# Reshaping a nanobody against a Duganella DUF1493 family protein

The target is a DUF1493 family protein from an unclassified Duganella.

Target sequence: MKNYIWNELENFVRKEVGVFPAKILKRDTSLEDDLDVTGDDSDIFMEKFFGHFQVNVGDFDIDRYFSGEGGGLLGMLTKAILLKNAGKPNKIPLTLGMLEKAIVLKIWDTKQIESGI

Starting nanobody, numbered sequentially: QVQLVESGGGSVQAGGSLRLSCAASGSSISTYVMAWFRQAPGKGREGVAVIRHRPLSDDAVKGRFTISQDNAKNTLYLQMNSLKPEDTAMYYCAAGPRRRRLGFNNNPDLVDYWGQGTQVTVSS

Every structure and effect described here comes from a prediction model, and no binding has been measured.

## L102Q and G103S

What happens when CDR3 takes L102Q and G103S together? The variant scores far below the starting design, with no reliable placement on the target. Originally, Leu102 rests against target Val17 and Asp41, while Gly103 forms a backbone hydrogen bond with Val17. Losing either a hydrophobic side chain or glycine's flexibility could be responsible.

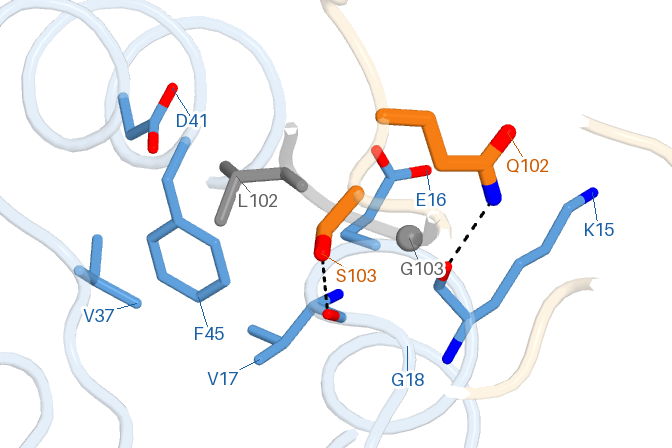
L102Q and G103S near target Val17 and Asp41, with old side chains gray, new ones orange and target residues blue. Each close-up shows one of several predicted models, with close polar atoms joined by dashes; only those that persist from model to model count as bonds in the text.

## V50I and F104L

How about V50I in CDR2 with F104L in CDR3? This is a better predicted binder and becomes the current lead. Ile50 keeps valine's contact with target Phe20, while position 104 has no lasting contact before or after. Binder Glu46, Leu56 and Asp58 gain contacts with target Pro21, Phe20 and Ala22, respectively, though Asn106 leaves target Gly18. The larger isoleucine may fit the aromatic ring better, but neither mutation is tested alone.

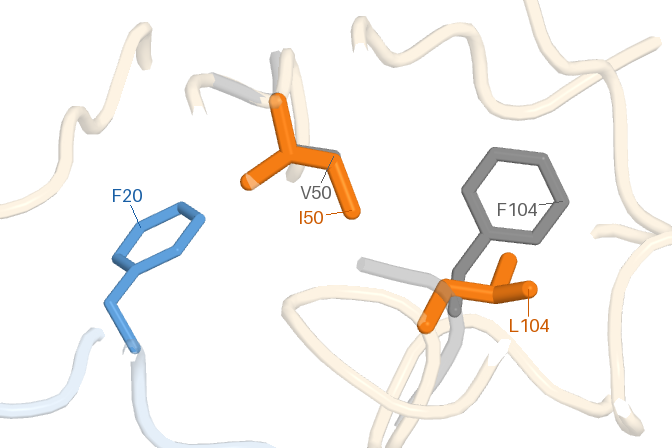
V50I and F104L, shown with target Phe20.

## S28T

Does S28T in CDR1 matter? The variant scores level with the current lead and is not kept. Neither serine nor threonine engages the target consistently, so the extra methyl group probably has nothing to act on.

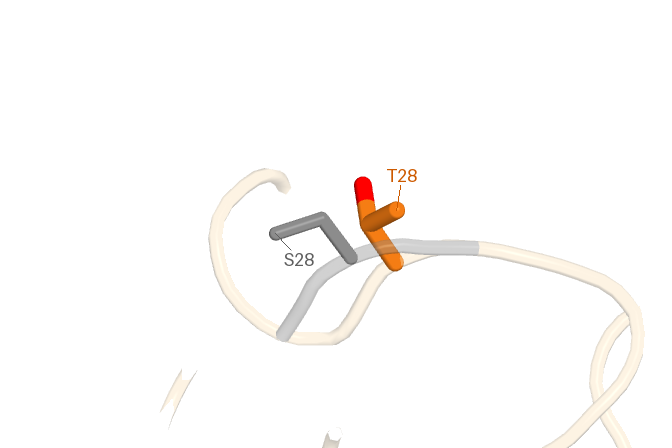
S28T, with no target residue near enough to draw.

## R52P

What does R52P do in CDR2? It is computed to be highly unfavorable, leaving the complex uncertain. Arg52 forms a salt bridge with target Asp36 and hydrogen bonds to the backbone of Val17, Leu35 and Asp36. Proline supplies neither charge nor hydrogen bond donors, and may also distort the loop.

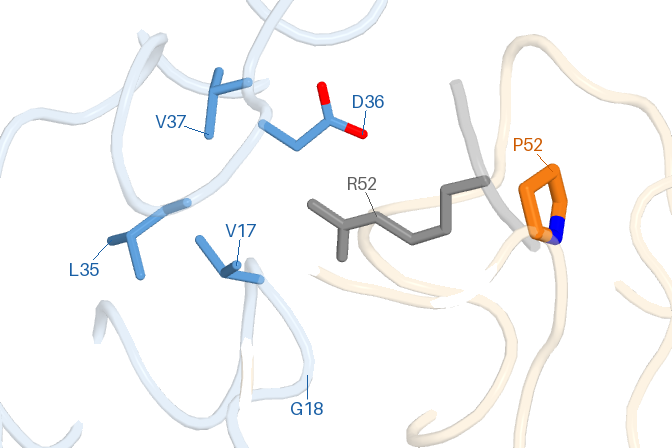
R52P beside target Val17, Leu35 and Asp36.

## I50E

Can CDR2 accept I50E? The variant is a much poorer predicted binder, and the model cannot settle on a binding position. Ile50 lies against target Phe20, where burying a carboxylate would probably be costly.

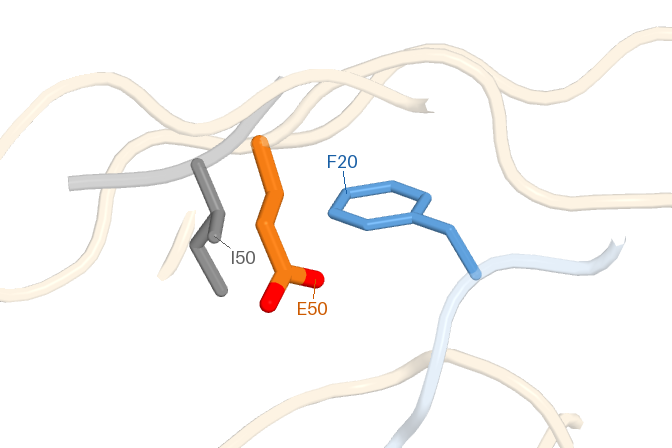
I50E next to target Phe20.

## R54H and D58L

How do R54H and D58L fare in CDR2? Together they score far below the current lead, without a dependable complex. Arg54 pairs with target Asp36 and hydrogen bonds to the Asp33 backbone. Asp58 touches target Phe20 and Ala22, bonding to the latter's backbone. Histidine is short and mostly neutral, and leucine's side chain cannot hydrogen bond, so either could hurt.

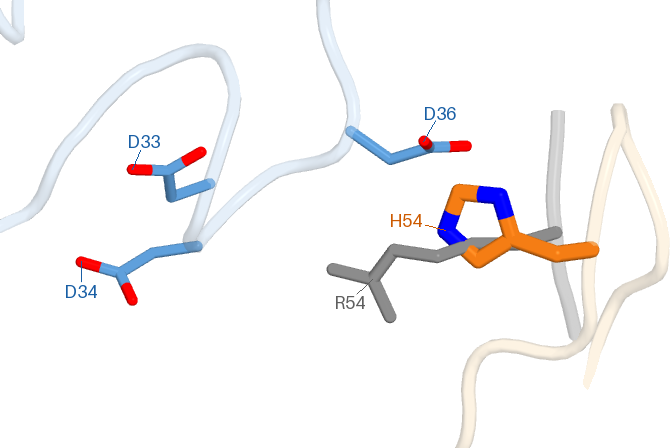
R54H near target Asp33 and Asp36, with the variant laid onto the earlier design's pose.

## D58K and R101V

What follows from D58K in CDR2 and R101V in CDR3? The pair is computed to be strongly unfavorable, and its placement is unresolved. Valine cannot reproduce the salt bridge from Arg101 to target Asp41. Lysine replaces the acceptor for the target's Ala22 backbone and puts positive charge near target Lys23, another possible cost.

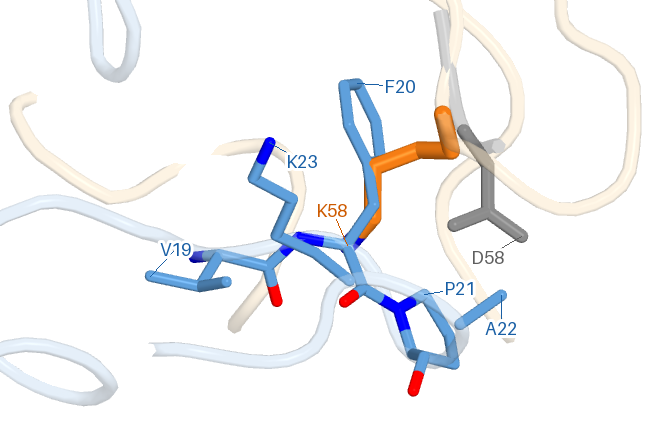
D58K near target Phe20, Ala22 and Lys23, with the variant laid onto the earlier design's pose.

## R54P and L56G

What if CDR2 receives R54P and L56G? Predicted binding is much poorer. Pro54 only grazes target Asp36, losing arginine's salt bridge, and Gly56 gives up leucine's contacts with Phe20 and Asp36. The nanobody shifts, taking Ile50 off target Phe20 and bringing Arg52 near the like charge of target Lys23. The two original side chains may help hold its orientation.

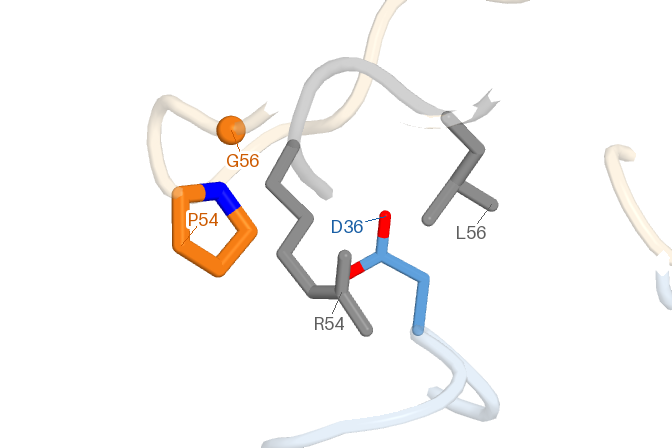
R54P and L56G near target Asp36, with the old binder laid onto the new pose.

## S57F and N105Q

Where do S57F in CDR2 and N105Q in CDR3 leave the design? They put it far below the current lead in score. Phe57, like serine, merely brushes target Phe20, and Gln105 retains asparagine's contacts with Gly18 and Phe20. Elsewhere, some contacts form, but binder Glu46 and Leu56 leave target Pro21 and Phe20, and Asp58 loses its hydrogen bond. Added bulk may unsettle this region, though the mutated residues' own contacts explain little.

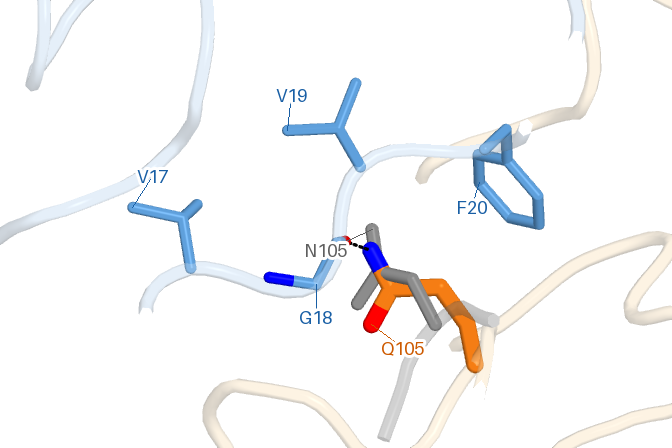
N105Q beside target Gly18 and Phe20.

## S57T and R101A

What comes of S57T in CDR2 with R101A in CDR3? The result is a far poorer predicted binder. Thr57 stays at the fringe of target Phe20, while Ala101 forfeits the salt bridge to Asp41. Binder His53 trades its hydrogen bond with target Asp41 for one with Asp36, and Arg54 loses its salt bridge. Weaker charge pairing is a plausible cause, although R101A is not isolated.

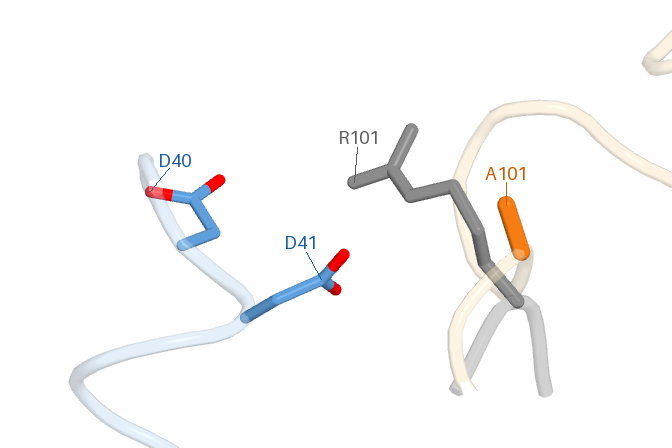
R101A near target Asp40 and Asp41.

## G103D and N106D

How does CDR3 respond to G103D and N106D? The combination is computed to be very unfavorable, yielding no trustworthy arrangement. In the current lead, Gly103 bonds to the target's Val17 backbone and Asn106 touches Pro21. The aspartates may strain the loop or be repelled by acidic target residues such as Glu16.

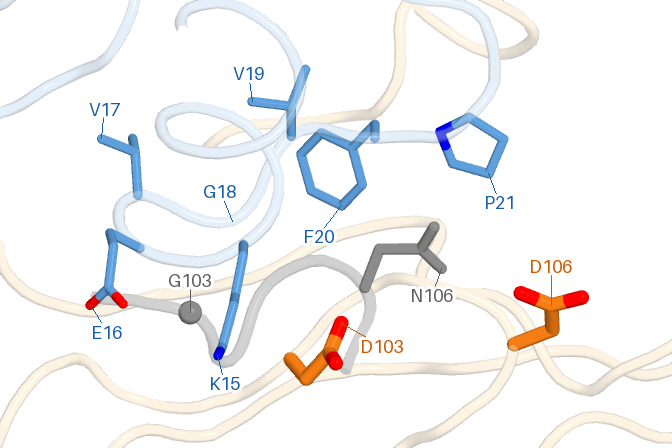
G103D and N106D along target Lys15 to Pro21, with the variant laid onto the earlier design's pose.

## L56K and N105P

What about L56K in CDR2 alongside N105P in CDR3? This variant scores far lower and cannot be placed with confidence. Lysine puts a charge where Leu56 meets target Phe20 and Asp36. Proline removes the hydrogen bond from Asn105 to the target's Gly18 backbone and may stiffen the loop unhelpfully. Their effects cannot be separated.

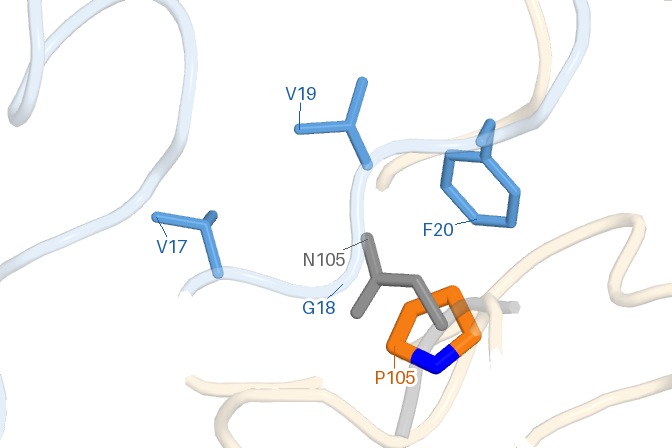
N105P near target Gly18 and Phe20.

## I50F and L102T

Do I50F in CDR2 and L102T in CDR3 suit this surface? They make a much poorer predicted binder whose position remains unclear. Phenylalanine may be too bulky where Ile50 meets target Phe20. Threonine offers less reach and nonpolar surface than Leu102, which lies against target Asp41.

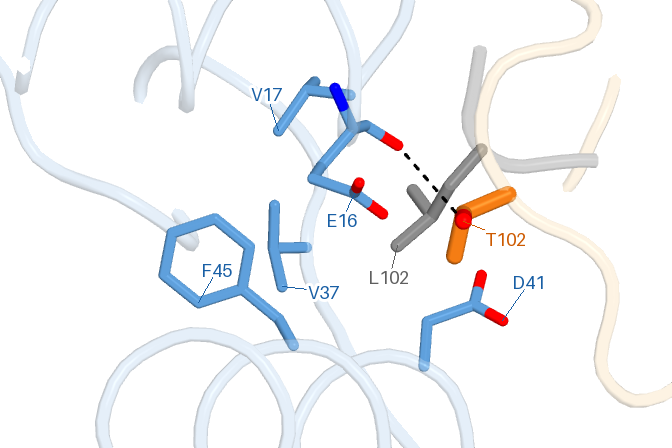
L102T near target Val17, Asp41 and Phe45.

## R52Y and R54Y

What is the effect of R52Y and R54Y in CDR2? The computed effect is severely unfavorable, and no credible complex emerges. Both arginines form salt bridges with target Asp36 and donate hydrogen bonds to the target backbone. Tyrosines can donate too, but their rigid, uncharged rings probably match this acidic patch badly.

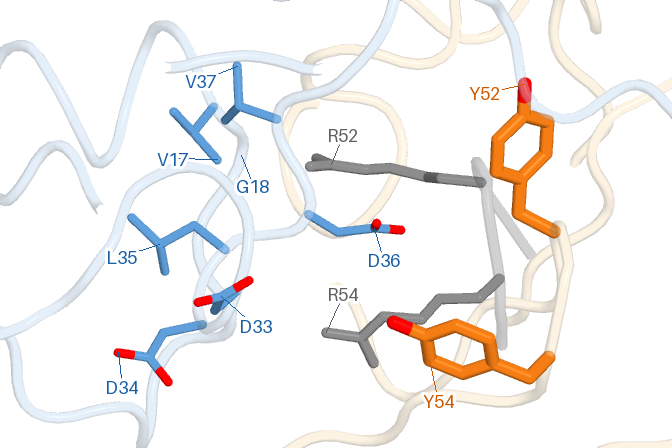
R52Y and R54Y around target Asp33, Leu35 and Asp36.

## R52K

And R52K, alone in CDR2? It scores above the current lead and takes its place. Lys52 only skims target Asp36 and Asp41, surrendering arginine's salt bridge and backbone bonds. Binder Leu102 now reaches target Ile44 and Phe45. His53 gains a side-chain hydrogen bond to target Asp36 but loses its backbone bond there and its Thr38 contact, while Ile50 leaves target Phe20. Lysine may preserve useful charge, which proline and tyrosine lack, while letting its neighbors resettle.

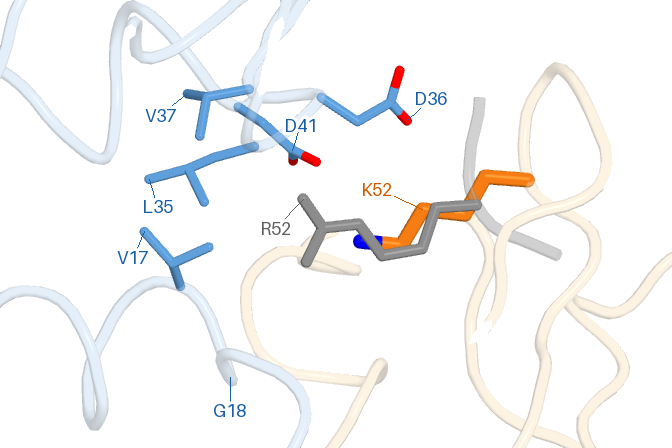
R52K among target Val17, Asp36 and Asp41.

## S57A and P97R

Do S57A in CDR2 and P97R in CDR3 change anything? The score is essentially unchanged, so neither is kept from this variant. Ala57 is as marginal to target Phe20 as serine, and position 97 makes no persistent contact with either side chain.

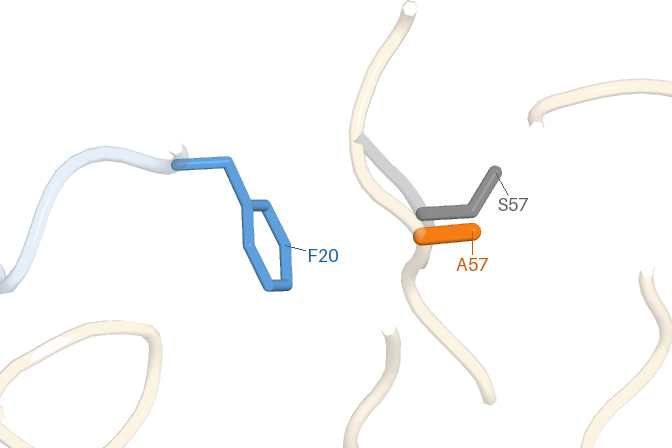
S57A near target Phe20.

## P97R and N105G

What happens when P97R is paired with N105G in CDR3? This is a better predicted binder and becomes the current lead. Arg97 again stays clear of the target, and Gly105 replaces asparagine's contact with Phe20 with faint touches at Val17, Gly18 and Phe20. Binder Ile50 returns to target Phe20, Lys52 bonds to the Val17 backbone, and His53 regains its backbone bond to Asp36. Binder Gly103 and Asn106 lose their links to target Val17 and Val19. Glycine may free the loop in a way glutamine and proline cannot, but a contribution from Arg97 remains possible.

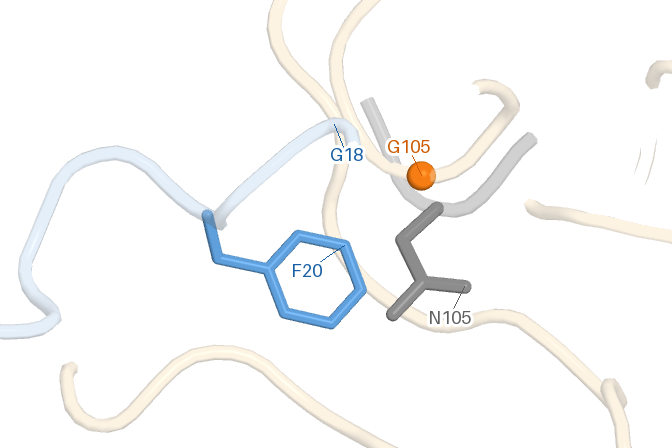
N105G beside target Gly18 and Phe20.

## What this target wants from a binder

The best design carries V50I, R52K, P97R, F104L and N105G. It scores far above the start, with a confidently predicted interface.

Final sequence: QVQLVESGGGSVQAGGSLRLSCAASGSSISTYVMAWFRQAPGKGREGVAIIKHRPLSDDAVKGRFTISQDNAKNTLYLQMNSLKPEDTAMYYCAAGRRRRRLGLGNNPDLVDYWGQGTQVTVSS

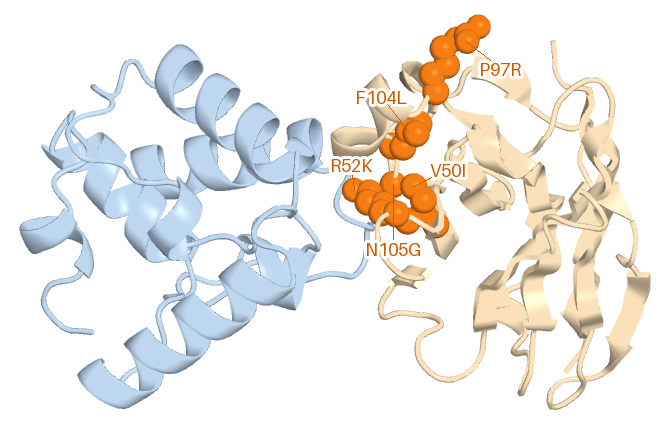
The whole final complex, with the target pale blue, the binder pale orange and side chains that differ from the start as orange spheres.

The predictions favor positive charge facing the target's acidic residues: binder Arg54 pairs with Asp36, and Arg101 with Asp41. Binder His53 hydrogen bonds to target Asp36, and position 52 does best with lysine, which bonds to the target's Val17 backbone.

They also favor medium-sized aliphatic side chains: binder Ile50 against target Phe20, Leu56 against Asp36, and Leu102 against Val37, Ile44 and Phe45. Binder Asp58 and Asp59 cover the target loop around Ala22, with Asp58 accepting a backbone hydrogen bond, while Asn106 and Asn107 bond to the target backbone at Gly18 and Lys15. Glycine appears to suit binder positions 103 and 105.

The clearest things to avoid, by these predictions, are glutamate at binder position 50 and proline at 52. Variants that replace Arg54, Leu56, Asp58, Arg101, Leu102 or Gly103 all score far lower too, although that evidence comes entirely from paired mutations.